A tryptophan stands out at this site on the DUF1330 domain-containing protein from Burkholderia anthina. It sits on a helix among charged side chains, with arginines and a histidine on nearby strands and loops. The binder is a helical miniprotein of 86 residues.

Target sequence: MSAYVIAIRECTKSQPDLERYWANVRKSFDGRSCKIVARHGSVEAVEGAQPESVIILEFPTMEEAQDWYRSPLYQEVLQYRLAGATYRVLIAEGLEIPIQGATLP

Starting binder: MSLREIAEKLLEEFVPMAKKFAQEEMSYEEEENLIEQKAKELGVDEEKMMDIYYAAFQFAADISAGKATEEMKEKVIQEIIKELNQ

The predicted pose of the binder on its target:
Amino acid sequence: MSAYVIAIRECTKSQPDLERYWANVRKSFDGRSCKIVARHGSVEAVEGAQPESVIILEFPTMEEAQDWYRSPLYQEVLQYRLAGATYRVLIAEGLEIPIQGATLP
Amino acid sequence: MSLREIAEKLLEEFVPMAKKFAQEEMSYEEEENLIEQKAKELGVDEEKMMDIYYAAFQFAADISAGKATEEMKEKVIQEIIKELNQ
């Protein structure tokens, strides 16, 4: 089913490197089905440390999210993100929403 | 206005916009709306305007890194002109 990439920026180390990452990361999505679910919105740490930002991406499948992350193009761009900030990045499996009005248990 | 003059103006507008976005002083929705408005204003396809914007974003990153040169600026202007011609 769908998969979610959750990127939590904990601490910026180099704004120029982050800017280079953001300027280049779009190319890594070329030809891929990906939807931005959250980016640059408010984030409140209701427990634990307050992060600087949270970005959430939706992919059609776990495999497609993993393939994107491991792609040569993303791995090149990733080096700017790693130089730019401390992150926690997760890929989490989502649920499939039934076509007809299913109810949660 | 010539294509070059249009490209120069787009770069002049988009570089500060990219810096605001990168500094989280502009939301994703605001960025998207501004790009859409500019595309409509100039009669340019939204996807092409997005490509133009990200070319400018690259130059904004060069400025931020202290690496921007007139040669790099000229290269970006030529890239924008190319996008406008397609």

All structures and binding effects here are computed predictions, not experimental findings. Each variant is built on and compared with the reference, the best design so far.

## Q58M/A60K

On binder helix 3, Gln58 hydrogen-bonds to target Arg20 and Asn24 and touches Ala23, while Ala60 grazes target Glu19. Binding-wise, the variant is predicted to be about unchanged, so the reference stays. Met58 lies against target Arg20 and Ala23, and Lys60 forms a salt bridge with Glu19. The new charge pair may offset the lost hydrogen bonds.

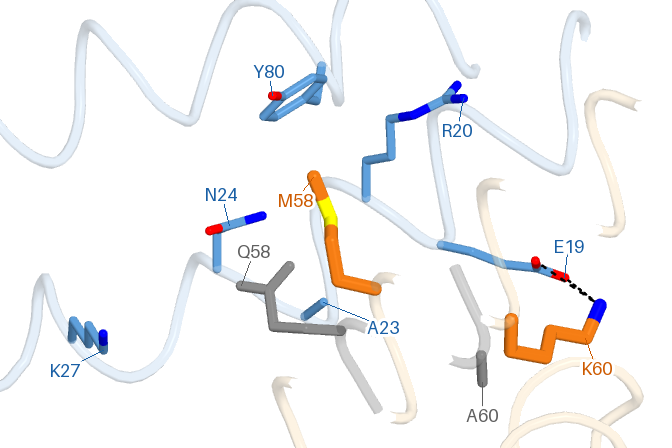
Q58M/A60K near target Glu19, Arg20, Ala23 and Asn24, with old side chains gray, new ones orange and target residues blue. The close-ups each come from a single predicted structure, whose polar contacts are dashed; the text follows the consensus of the predictions, so the two can differ.

## A22K/E24H

Ala22, on binder helix 1, touches target Glu19 and makes a backbone hydrogen bond to Gln15. The binder's loop residue Glu24 pairs with target Arg9 and touches His40. With these edits, modelled binding drops. No reliable complex emerges, so crowding by lysine and loss of the acid are only possible explanations.

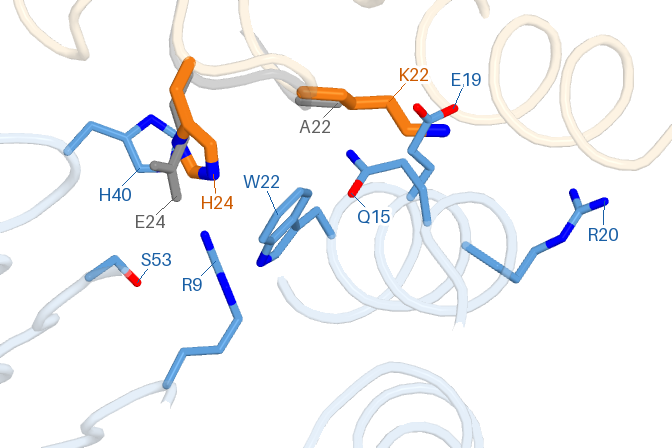
A22K/E24H laid onto the reference pose, near target Arg9, Gln15, Glu19 and His40.

## Y54I/S64T

On binder helix 3, Tyr54 rests against target Arg26 and Ser64 hydrogen-bonds to Glu19. The edits leave predicted binding roughly as it was and are not kept. Ile54 still meets target Arg26, and Thr64 keeps the hydrogen bond while also touching Gln15 and Pro16. Binder Gln58 loses its hydrogen bonds to target Arg20, perhaps cancelling any gain.

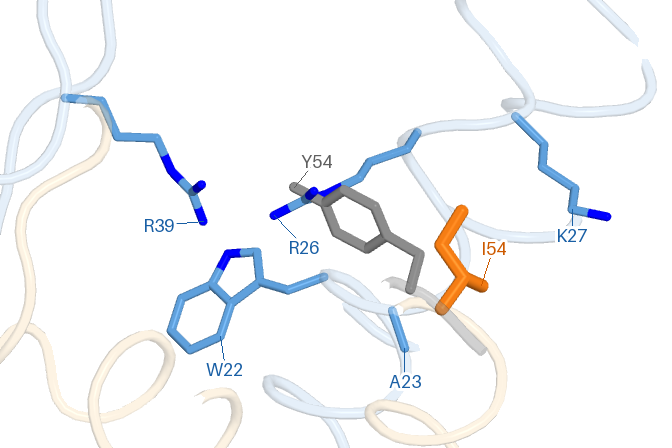
Y54I beside target Trp22, Ala23, Arg26 and Lys27.

## Q58Y/I80F

Binder Gln58 hydrogen-bonds to target Arg20 and Asn24, whereas Ile80, on helix 4, has no lasting target contact. Predicted binding is impaired. The variant has no dependable placement: tyrosine may fit poorly at the interface, or phenylalanine may disturb the binder's own fold.

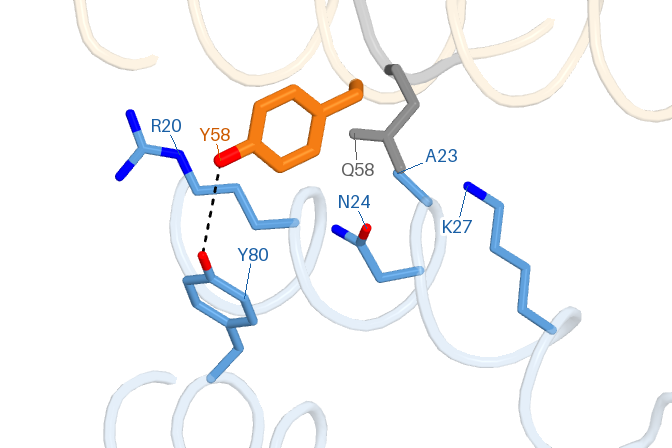
Q58Y near target Arg20, Ala23 and Asn24.

## A60K/S64T

Binder Ala60 only brushes target Glu19, and Ser64 hydrogen-bonds to it. Modelled binding rises sharply, and this variant becomes the reference. Lys60 forms a salt bridge with target Glu19, while Thr64 keeps the hydrogen bond and adds contact with Gln15 and Pro16. Binder Asp51 also pairs with target Lys27.

Threonine offers serine's hydroxyl plus a methyl group for packing, which plausibly complements lysine's charge around the same glutamate. Each edit appeared earlier in a neutral pair, so neither can claim the gain alone.

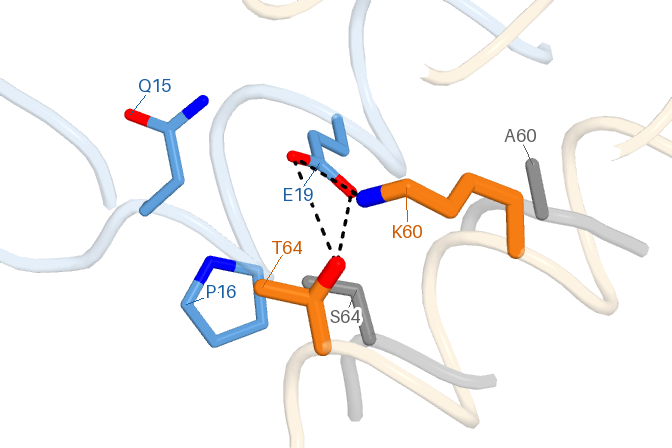
A60K/S64T beside target Gln15, Pro16 and Glu19.

## F57W/K60Q

Phe57, on binder helix 3, lies against target Glu19, Trp22 and Ala23, and Lys60 pairs with Glu19. The edits greatly reduce predicted binding. No trustworthy pose remains. Glutamine cannot make a salt bridge, and tryptophan may be too large for phenylalanine's place.

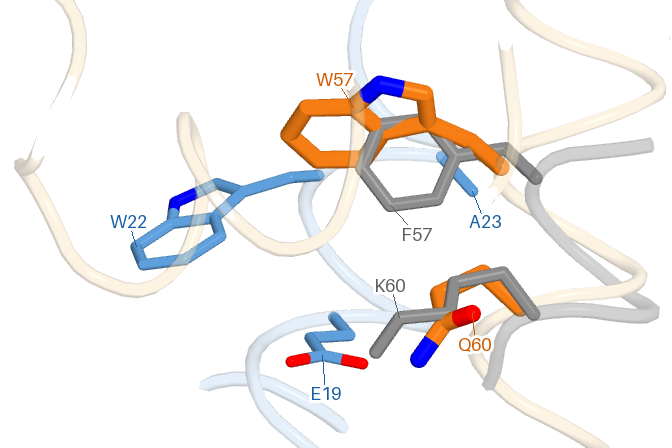
F57W/K60Q near target Glu19, Trp22 and Ala23.

## A61Y/A65F

On binder helix 3, Ala61 touches target Glu19 and Arg20, and Ala65 touches Pro16. In the model, binding is severely impaired, and the complex is left uncertain. Alanines let helices approach closely, so one or both rings probably hold the partners apart.

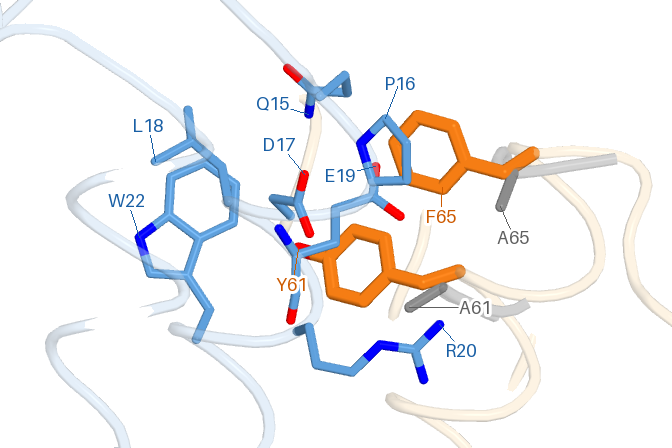
A61Y/A65F laid onto the reference pose, near target Pro16, Glu19 and Arg20.

## M26D/Y54M

The binder's loop residue Met26 skims target His40, and Tyr54 contacts Ala23 and Arg26. Computed binding falls. Asp26 gains a backbone hydrogen bond to target His40, and Met54 keeps tyrosine's partners. However, binder Asp51 loses its salt bridge to target Lys27 and Ala61 leaves Arg20, suggesting that helix 3 sits less well.

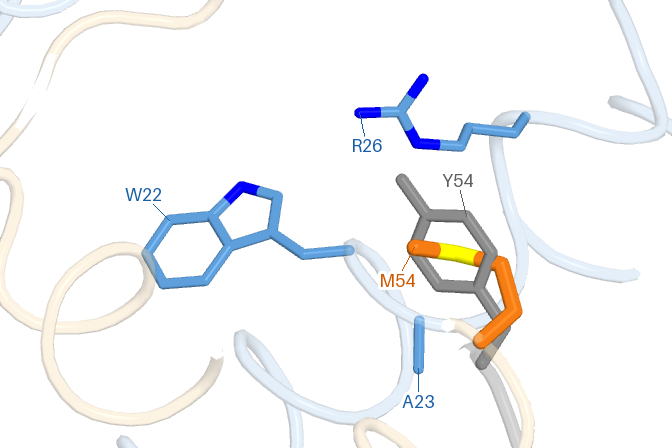
Y54M beside target Trp22, Ala23 and Arg26.

## F21L/M50V

Phe21, on binder helix 1, contacts target Trp22, and Met50, on helix 3, contacts Arg26. The edits weaken predicted binding. Val50 still reaches target Arg26, but Leu21 leaves Trp22 and only grazes His40. Binder Tyr28 also loses target Ile36. The smaller side chains probably cover less of the site.

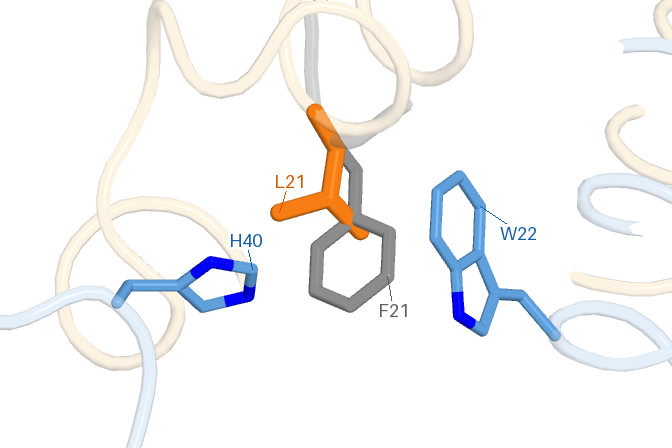
F21L near target Trp22 and His40.

## E29K/Y54W

Glu29, on binder helix 2, makes no persistent target contact, while Tyr54 touches target Ala23 and Arg26. Binding is predicted to be impaired. Lys29 stays clear of the target, and Trp54 keeps tyrosine's partners. Some backbone hydrogen bonds return, but binder Phe21 loses target Trp22 and Asp51 loses Lys27. The larger ring may shift the binder, or the added positive charge may suit this arginine-rich site poorly.

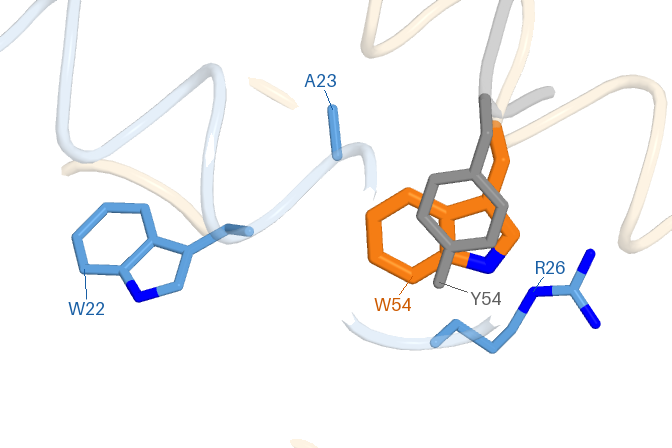
Y54W beside target Trp22, Ala23 and Arg26.

## E24K/F57M

Binder Glu24 pairs with target Arg9 and touches His40, and Phe57 meets Glu19, Trp22 and Ala23. Modelled binding drops steeply, with no credible complex. Lysine would put a positive charge near target Arg9, and methionine lacks phenylalanine's flat face. Either could be responsible.

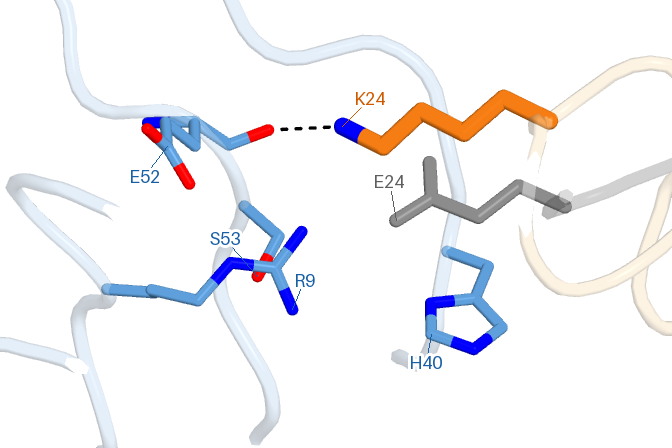
E24K near target Arg9 and His40.

## Q58M/D62E

Binder Gln58 hydrogen-bonds to target Arg20 and Asn24 and touches Ala23, while Asp62, also on helix 3, pairs with Arg20. The edits boost predicted binding, making this the reference. Met58 rests against target Arg20 and Ala23, Glu62 keeps the salt bridge, and binder Lys60 adds packing with target Glu19.

An arginine has a nonpolar stem and a charged tip, and methionine and the longer acid may suit those parts respectively. Q58M was earlier part of a neutral pair, so its own share is unclear.

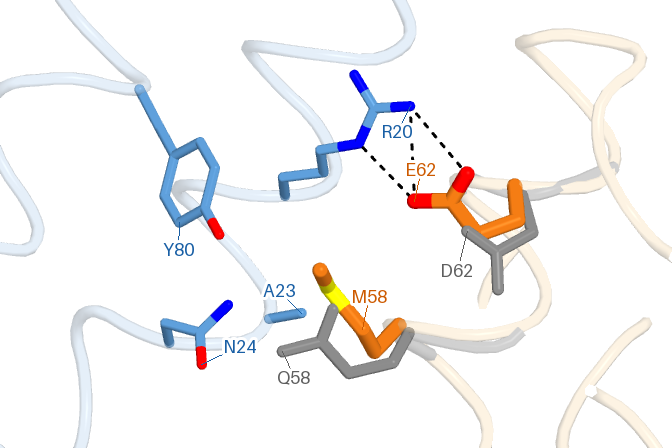
Q58M/D62E near target Arg20, Ala23 and Asn24.

## F21Q/A22M

Binder Phe21 now contacts target Trp22 and Arg39, and Ala22 touches Glu19 and Trp22. Predicted binding is heavily impaired. Met22 keeps alanine's partners, but Gln21 loses target Trp22 and scarcely reaches Arg39. Binder Glu24 also loses its salt bridge to target Arg9, and new hydrogen bonds elsewhere do not compensate. As with leucine, removing the ring at binder position 21 may leave the tryptophan poorly covered.

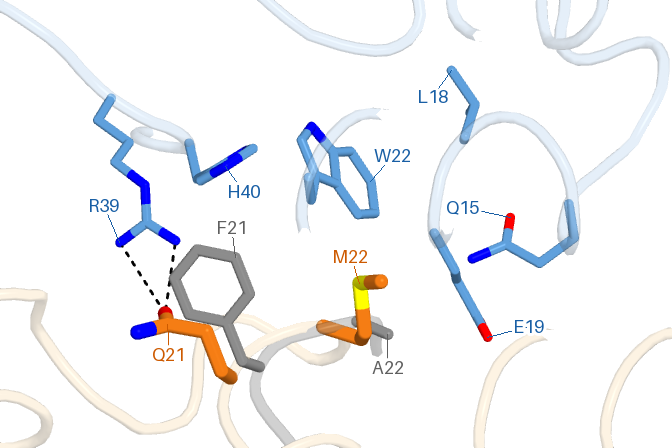
F21Q/A22M near target Glu19, Trp22 and Arg39.

## Y28F/M58F

Tyr28, on binder helix 2, touches target Ile36, and Met58 lies against Arg20 and Ala23. Binding declines in the model. Phe28 adds contact with target Arg39 and Phe58 keeps methionine's partners, but binder Phe21 loses target Trp22. A rigid ring at position 58 may displace the binder, which would also fit the earlier tyrosine result.

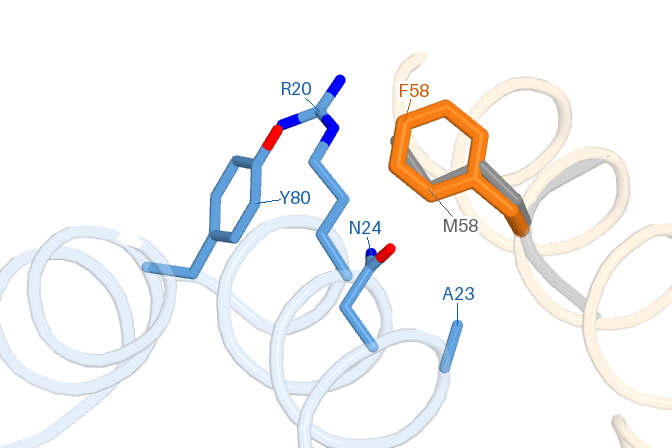
M58F beside target Arg20, Ala23 and Asn24.

## Y28E/Y54I

Binder Tyr28 contacts target Ile36, and Tyr54 contacts Ala23 and Arg26. The edits strengthen predicted binding and are carried forward. Glu28 still touches target Ile36 and forms a salt bridge with Arg39. Ile54 adds contact with target Lys27, and binder Glu31 pairs with target Arg26.

Matching these arginines with acids plausibly outweighs the losses, which include binder Glu24's bridge to target Arg9 and Phe57's contact with Trp22. Y54I was earlier in a neutral pair, which hints at a role for Glu28 without isolating it.

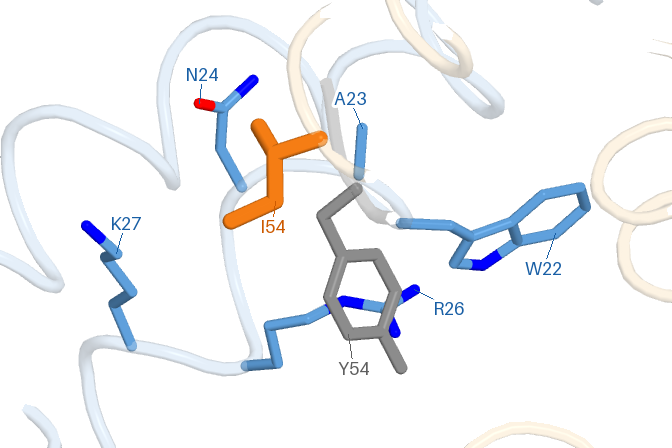
Y54I beside target Ala23, Arg26 and Lys27.

## E24P/I54V

Binder Glu24 now touches only target His40, while Ile54 meets Ala23, Arg26 and Lys27. Predicted binding is badly impaired, and no convincing pose is found. Proline may distort the binder's loop, and valine may be too short to fill isoleucine's space.

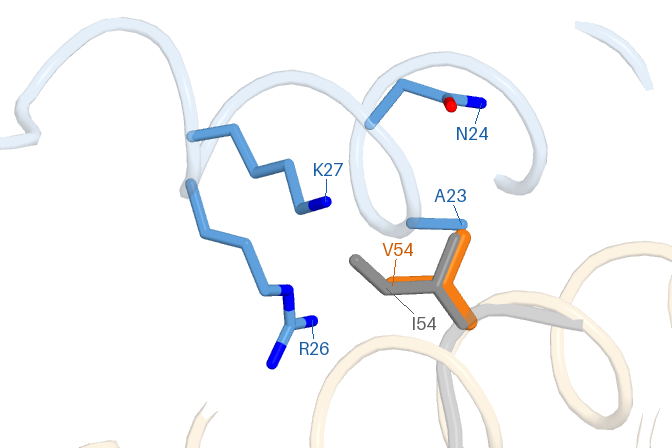
I54V laid onto the reference pose, near target Ala23, Arg26 and Lys27.

## What the predictions favor

The best design carries Y28E/Y54I/Q58M/A60K/D62E/S64T. It has a confidently modelled interface and is predicted to bind far better than the start.

Final binder: MSLREIAEKLLEEFVPMAKKFAQEEMSEEEEENLIEQKAKELGVDEEKMMDIYIAAFMFKAEITAGKATEEMKEKVIQEIIKELNQ

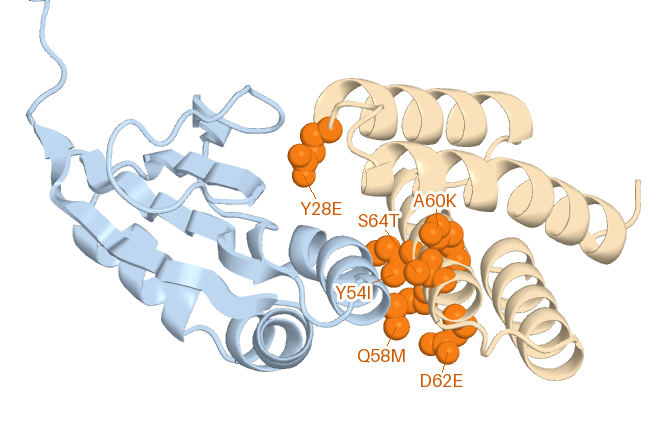
The whole final complex, with the target pale blue, the binder pale orange and side chains that differ from the start as orange spheres.

The predictions favor a binder whose helix 3 runs closely along the target helix and complements its charges. Target Glu19 takes a positive side chain at binder position 60 and a small hydroxyl-bearing one at 64. Acids at binder positions 28, 31, 51 and 62 meet target Arg39, Arg26, Lys27 and Arg20, respectively.

Between these charges, the favored packing is nonpolar and closely sized. Binder Phe21 covers target Trp22, while Ile54, Phe57 and Met58 surround target Ala23. Binder positions 22, 61 and 65 appear best left small.

The predictions disfavor losing phenylalanine at binder position 21 or 57, placing rings at 58, 61 or 65, and replacing Glu24 with histidine, lysine or proline. Methionine, tryptophan and valine at 54 also appear only in poorer variants. Because every edit came with a partner, these preferences are inferences about individual positions, and the combinations are better supported than any single edit.